Side-chain swaps in a minibinder against a Saccharibacteria glutaredoxin

The target is a glutaredoxin family protein from Candidatus Saccharibacteria: MDDQTSHRDDQNNQDDQDNQVIIYSAAWCAYCKTEKEYLDKLGVKYTVRDIDEDEGAMDELLAKVGDKSSSIPVTDIDGVIIRGFNRTKIDAALKEKGLIG

The starting binder is: QTKLEKYLQKELEAYYKKRKAKLYGYKNKDGDYLVLMFRNKKYKSIGAAIYDIKEDKIVAELIFREDNKFIDSDGKSFTFEDFNGKKITIYRQ

The two are predicted to dock like this:
């Protein structure tokens, strides 16, 4: 079981994961930074979609919230969509999905 | 226009690292709010931060497309969700 010497990039490993946690963020967004720090503290893996820099990220965000505008951050925890840095809802979704103890 | 609004605009612009943002005054029965708006020219989107003057805190950070009439509503009202999911309606004055 030692075939990982074939130089598989960890970045490709991340691309093979179904991203259970996606944060829609912007660089200017203070609470987006706060949420990332919180998830880092919890040891939760996540993917960031930057709505100002990543092509299509804004369209994805608006489609998931079903609206013409949204608060940010928006967090998709394995299909559970949470608007804003709502720690109570984030904690509940993370626990439900087995991403925290 | 007021000295307080000019001061708060400078503080909010520094906090968000933005310059020449637009600042709008809003209110409701619970307080007074400032909305700092800035454009992302690359993707034609608008970011906004809603500041509650009485509580001295940002209560929401929003994103919408440039063509969204949200910013340019005829001064009636708009509603947003704060970070706890509470719907807050504010009126341009």
């Amino acid at each position: 079981m030692d075939d990982q010497t074939s130089h598989r990039d960890d970045q490709n490993n991340q691309d093979d994961q179904d991203n259970q946690v996606i944060i829609y963020s912007a660089a200017w967004c203070a609470y987006c930074k706060t949420e990332k720090e919180y998830l880092d503290k919890l040891g939760v893996k996540y993917t960031v979609r930057d709505i100002d820099e990543d092509e299509g990220a804004m369209d994805e965000l608006l489609a998931k919230v079903g609206d013409k505008s949204s608060s940010i951050p928006v967090t998709d925890i394995d299909g559970v969509i949470i608007r804003g840095f709502n720690r109570t809802k984030i904690d509940a979704a993370l626990k439900e999905k087995g991403l925290i103890g | 226009q007021t000295k307080l609004e000019k001061y708060l605009q400078k503080e909010l612009e520094a906090y968000y690292k933005k310059r020449k943002a637009k600042l709008y005054g809003y209110k409701n029965k619970d307080g007074d709010y400032l909305v700092l708006m800035f454009r992302n020219k690359k993707y034609k989107s608008i970011g906004a931060a809603i500041y509650d003057i009485k509580e001295d805190k940002i209560v929401a950070e929003l994103i919408f497309r440039e063509d969204n009439k949200f910013i340019d509503s005829d001064g009636k009202s708009f509603t947003f969700e704060d970070f706890n999911g509470k719907k807050i309606t504010i009126y341009r004055q």

Every structure and every verdict on binding here comes from a prediction, not a measurement.

1. With binder Ile63 to Ala and Phe64 to Gln, the predicted grip is looser than that of the starting design, which remains the running best. Ile63 lies against target Ile51, Met58, Leu61 and Ile72. Ala keeps the backbone hydrogen bond to target Ser70 but reaches only Met58 in that patch. Gln64 still meets target Ser69 as Phe did, so lost hydrophobic contact at 63 is the likelier cause.

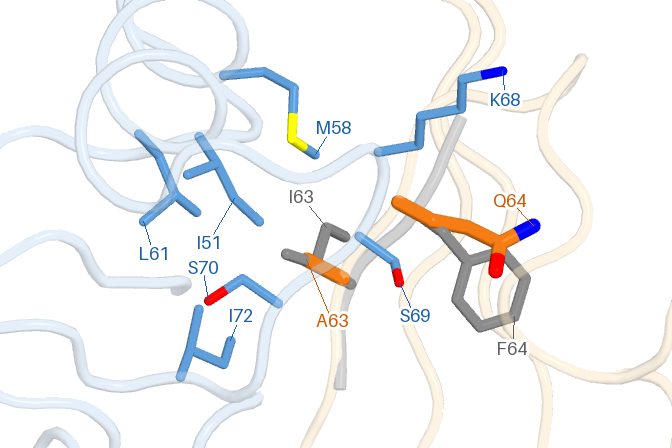
Ile63 to Ala and Phe64 to Gln, old side chains gray and new ones orange, with target Ile51, Met58 and Ser69 in blue. Here and below, any dashes link polar atoms that lie close in one sampled model; the description keeps to bonds found in a majority of the models.

2. The mutant with binder Glu61 to Lys and Asn68 to Ser is predicted to bind far worse. Glu61 sits against target Trp28, Cys29 and Ala30 and hydrogen bonds to the backbone of Ala30 and Tyr31. Backbone amides at the start of a helix suit a carboxylate, so Lys is probably a poor match, though the mutant cannot be placed reliably. Binder Asn68 had only grazed the target.

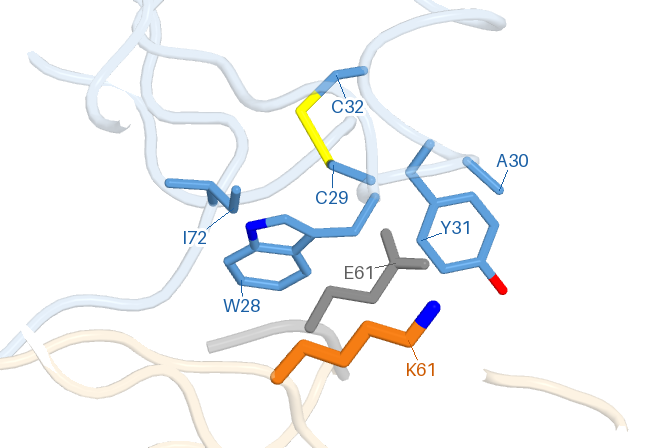
Glu61 to Lys, with target Cys29, Ala30 and Tyr31.

3. Once Tyr43 to Thr and Gly47 to Gln are introduced, the binder is expected to be much weaker. Tyr43 reaches from a loop across target Asp52, Glu53 and Glu55, whereas the shorter Thr meets only Asp52. Gln47 gains hydrogen bonds to target Trp28 and Asp52, but binder Lys18 and Phe38 lose Trp28, which suggests crowding.

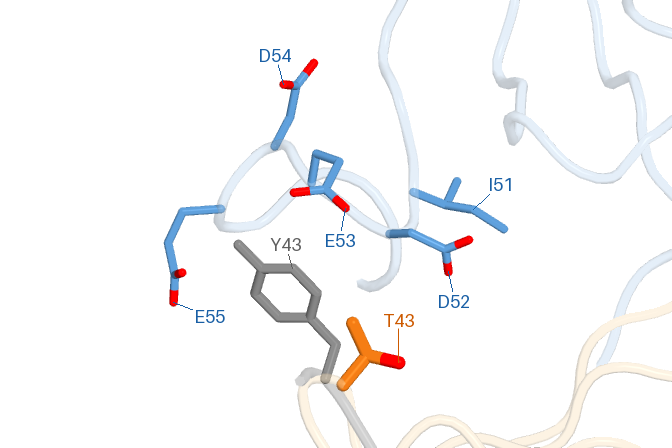
Tyr43 to Thr, with target Asp52, Glu53 and Glu55.

4. Upon swapping binder Phe38 to Arg and Asn40 to Gly, the modelled complex forms far less readily. Arg keeps the contact with target Trp28 and adds a salt bridge to Asp52, while Gly gives up Asn40's hydrogen bonds to that same aspartate. The new bridge apparently cannot make up for those bonds, or for a flexible glycine in a strand.

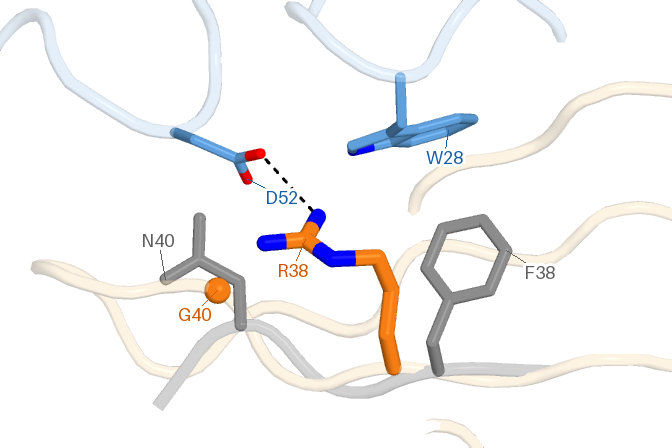
Phe38 to Arg and Asn40 to Gly, with target Trp28 and Asp52.

5. Predicted affinity after binder Ile63 to His and Arg65 to Ile is sharply reduced. There is no trustworthy structure to inspect, but both swaps could hurt. His brings a polar ring to the hydrophobic patch, and Ile cannot replace Arg65's salt bridge to target Asp59.

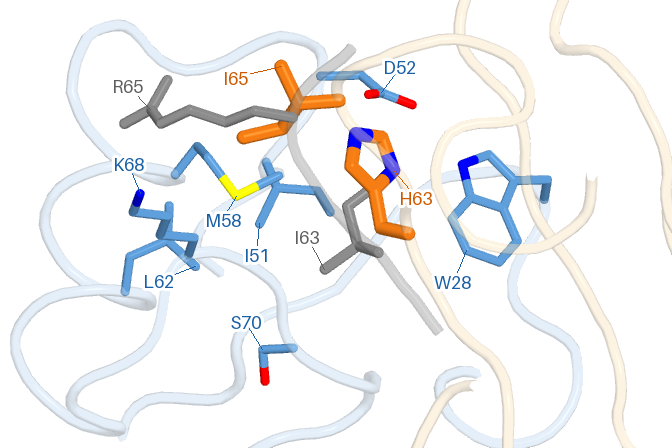
Ile63 to His and Arg65 to Ile, with target Ile51, Met58 and Leu62.

6. The binder bearing Glu61 to Leu and Asn84 to Asp is predicted to stick far worse than the running best. Leu retains the backbone pairing with target Ile72 and contact with Cys29, but cannot hydrogen bond to Ala30 and Tyr31. Binder Ile58 also loses its backbone bond to Tyr31. Since Asn84 only skimmed target Asn86, the missing carboxylate is the main suspect.

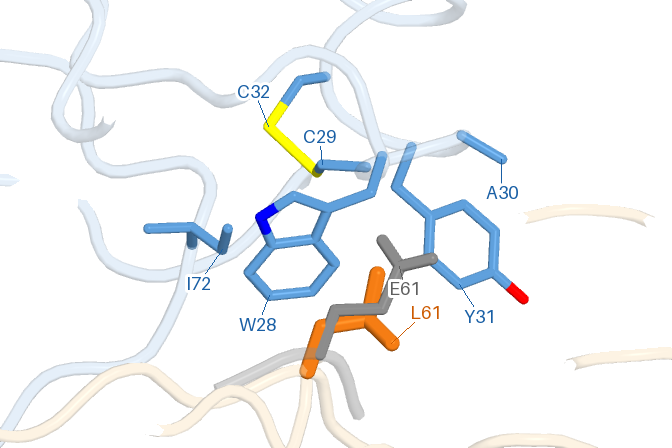
Glu61 to Leu, with target Cys29, Ala30, Tyr31 and Ile72.

7. With binder Glu61 to Trp and Gly85 to Glu, the computed grip is much looser. The model settles on no dependable arrangement. Gly85 was marginal to the interface, and a bulky indole at 61 probably shares the problem of Lys and Leu: it cannot accept hydrogen bonds from the target backbone.

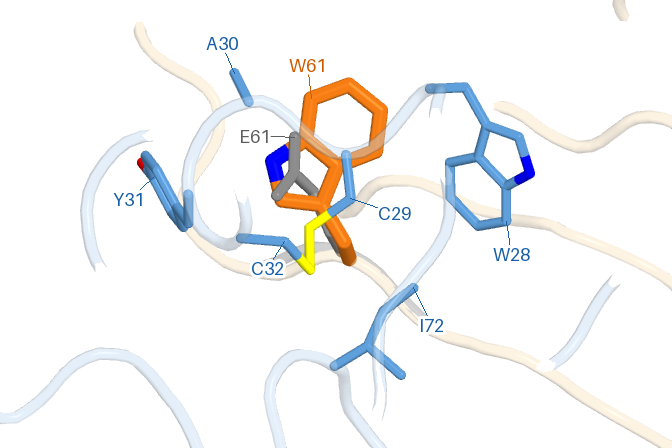
Glu61 to Trp, with target Trp28, Ala30 and Tyr31.

8. For binder Ile63 to Asn with Phe64 to Ser, predicted binding is far worse. Asn still reaches target Ile51, Met58 and Ile72, though not Leu61, and Ser stays beside target Ser69. With so much contact preserved, the penalty may come from burying a polar amide among nonpolar side chains.

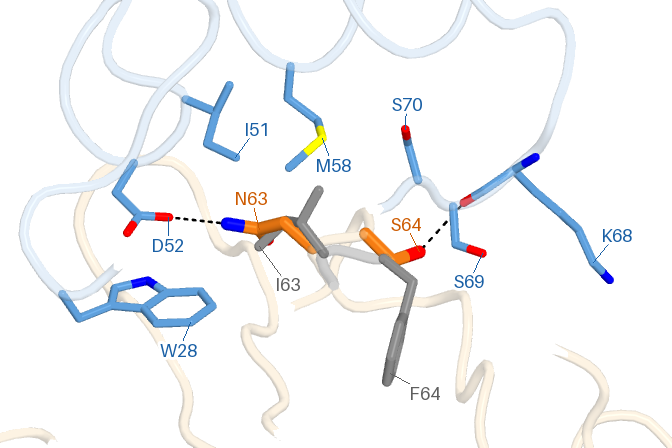
Ile63 to Asn and Phe64 to Ser, with target Ile51, Met58 and Ser69.

9. Once Lys42 to Asn and Ile63 to Gln go in, the binder becomes much weaker in the prediction. Its new contacts are uncertain. Lys42 only brushed target Asp52 and Glu53, so an amide in place of the hydrophobic Ile63 is again the more plausible cause.

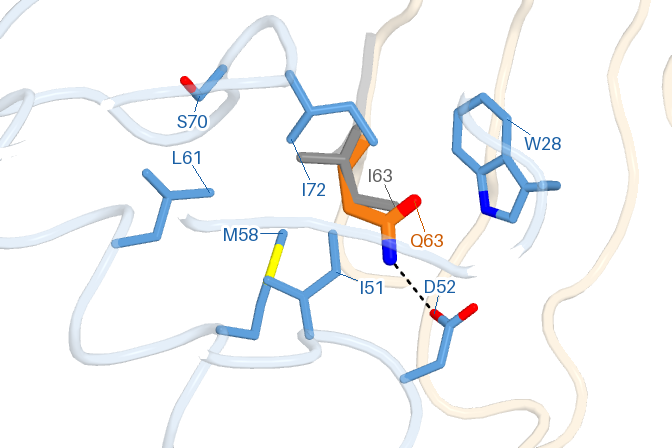
Ile63 to Gln, with target Ile51, Met58, Leu61 and Ile72.

10. Upon swapping binder Tyr15 to Glu and Ile63 to Lys, the complex is expected to form far less readily. The first swap removes a helix residue's ring from target Ala30, and the second would push a charge into the hydrophobic patch. Either could be costly, and no reliable structure emerges.

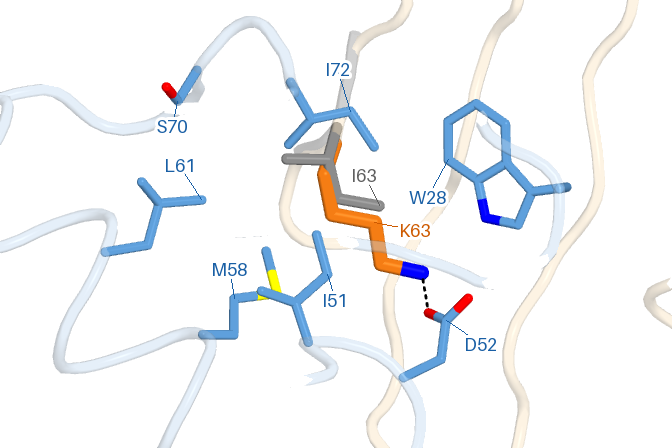
Ile63 to Lys, with target Ile51, Met58, Leu61 and Ile72.

11. Computed affinity after binder Ile58 to Lys and Leu62 to Lys is greatly reduced. Ile58 held target Tyr31 through close contact and a backbone hydrogen bond, and Leu62 rested on target Ser71. Both lysines make only glancing contact, and binder Tyr15 and Glu61 no longer nestle against target Ala30, suggesting that the strand seats less well.

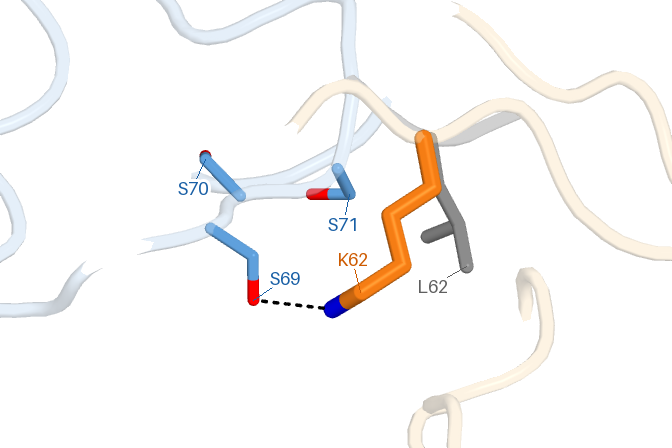
Binder Leu62 to Lys, with target Ser69, Ser70 and Ser71.

12. The binder bearing Arg65 to Lys and Phe83 to Lys is predicted to stick better, and becomes the running best. Lys65 keeps the salt bridge to target Asp59 and contact with target Leu62, adding a backbone hydrogen bond to target Lys68. Position 83 lets go of target Tyr31, while binder Glu81 gains a salt bridge to target Lys89. Either swap could account for the gain.

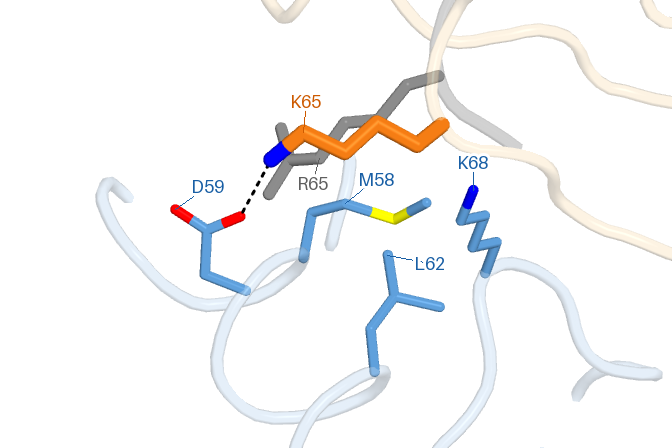
Arg65 to Lys, with target Asp59, Leu62 and Lys68.

13. With binder Tyr16 to Trp and Ile58 to Met, the modelled grip is looser. Met preserves the backbone bond to target Tyr31, but Trp16 loses the contact Tyr made with target Trp28, perhaps because the larger ring fits poorly. Salt bridges from binder Lys42 to target Glu53 and binder Glu81 to target Lys89 also disappear.

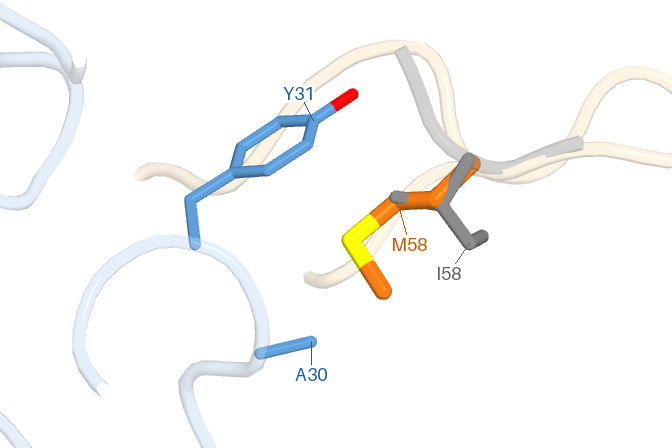
Ile58 to Met, with target Ala30 and Tyr31.

14. The mutant with binder Lys65 to Met and Gly85 to Pro is predicted to bind far worse. Met lies against target Met58 and Leu62 but loses the Asp59 salt bridge and the backbone bond to Lys68. This suggests that position 65 needs a positive charge, although proline may also distort its own strand.

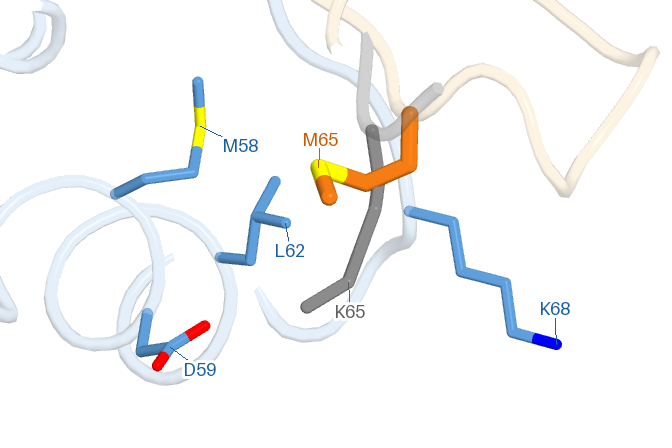
Lys65 to Met, with target Met58, Asp59 and Leu62.

15. Once Ala48 to Arg and Glu81 to Gln are introduced, the binder is expected to be much weaker. Ala48 sits at the fringe of target Trp28, where Arg may not fit, and neutral Gln cannot form the salt bridge to target Lys89. Both explanations are tentative because the mutant's placement is unresolved.

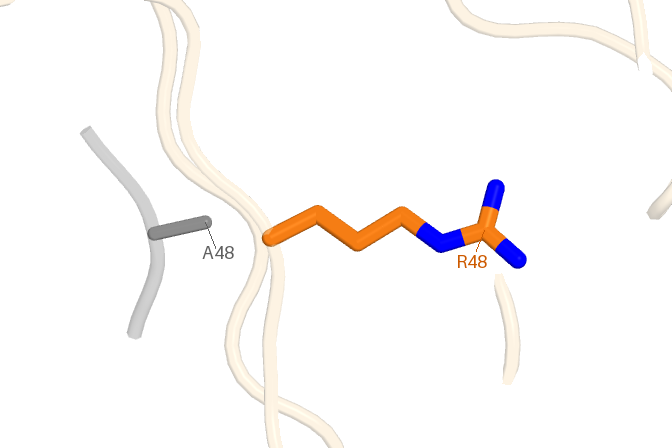
Ala48 to Arg laid onto the earlier design's pose, with no target residue near enough to draw.

16. Upon swapping binder Phe38 to Tyr and Thr79 to Glu, the modelled complex forms less readily. Tyr stays against target Trp28 and adds hydrogen bonds to it and Asp52, while position 79 makes no lasting contact either way. Nearby, binder Lys42 loses its bridge to target Glu53 and binder Tyr43 its bond to target Glu55, which may outweigh the additions.

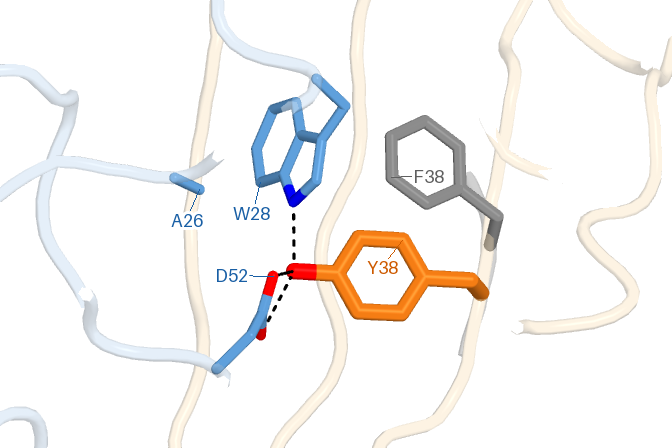
Phe38 to Tyr, with target Ala26, Trp28 and Asp52.

17. Predicted affinity after binder Tyr43 to Leu and Lys65 to Arg is improved, making this the running best. Leu covers target Asp52, Glu53 and Glu55 without Tyr's hydrogen bonds, so coverage, which Thr lacked, seems to matter more. The restored Arg65 keeps target Asp59 and Leu62 and adds Met58. It loses the backbone bond to target Lys68, which binder Asn68 now engages. Neither swap can be credited alone.

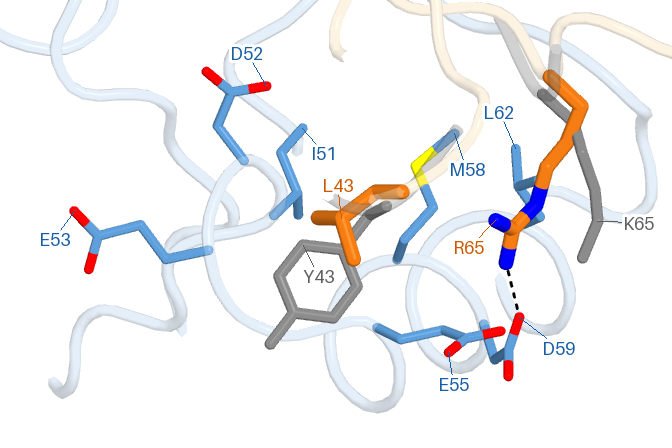
Tyr43 to Leu and Lys65 to Arg, with target Asp52, Glu53, Glu55, Met58 and Asp59.

18. The binder bearing Lys22 to Asp and Ala49 to Val is predicted to stick worse than the running best. Position 22 has no stable target contact before or after. Val49 newly reaches target Trp28, but binder Lys18 loses that ring and binder Leu43 slips off target Glu53 and Glu55, possibly because the added bulk shifts the fit.

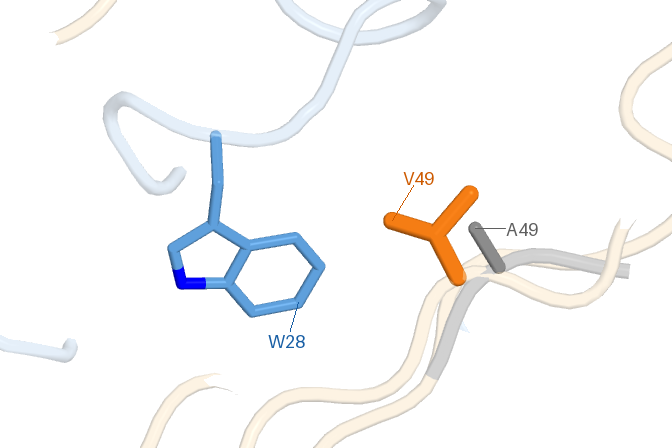
Ala49 to Val, with target Trp28.

The best design overall is mutant 17, which differs from the start by Tyr43 to Leu and Phe83 to Lys: QTKLEKYLQKELEAYYKKRKAKLYGYKNKDGDYLVLMFRNKKLKSIGAAIYDIKEDKIVAELIFREDNKFIDSDGKSFTFEDKNGKKITIYRQ

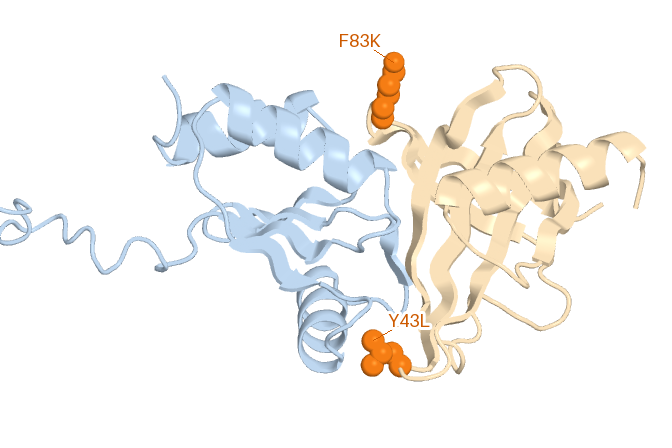
The final complex, with the target pale blue, the binder pale orange and side chains that differ from the start as orange spheres.

Against this target, the predictions favor a binder strand that pairs with the backbone of target Ser70 and Ile72. On that strand they favor Glu61 for the backbone of target Ala30 and Tyr31, a hydrophobic Ile63 for the patch around target Ile51, Met58 and Ile72, and Arg or Lys at 65 for target Asp59. Binder Ile58 and Leu62 appear best kept nonpolar. Elsewhere, the preferred designs keep binder Tyr16 and Phe38 against target Trp28, binder Asn40 bonded to target Asp52, and a side chain at 43 large enough to span the target's acidic stretch.

The predictions disfavor replacing Glu61, putting a small, polar or charged residue at 63, neutralizing 65, and adding bulk near target Trp28, even where it brings new hydrogen bonds. Because every mutant carries a pair of swaps, these preferences are inferences, best supported at binder positions 61 and 63.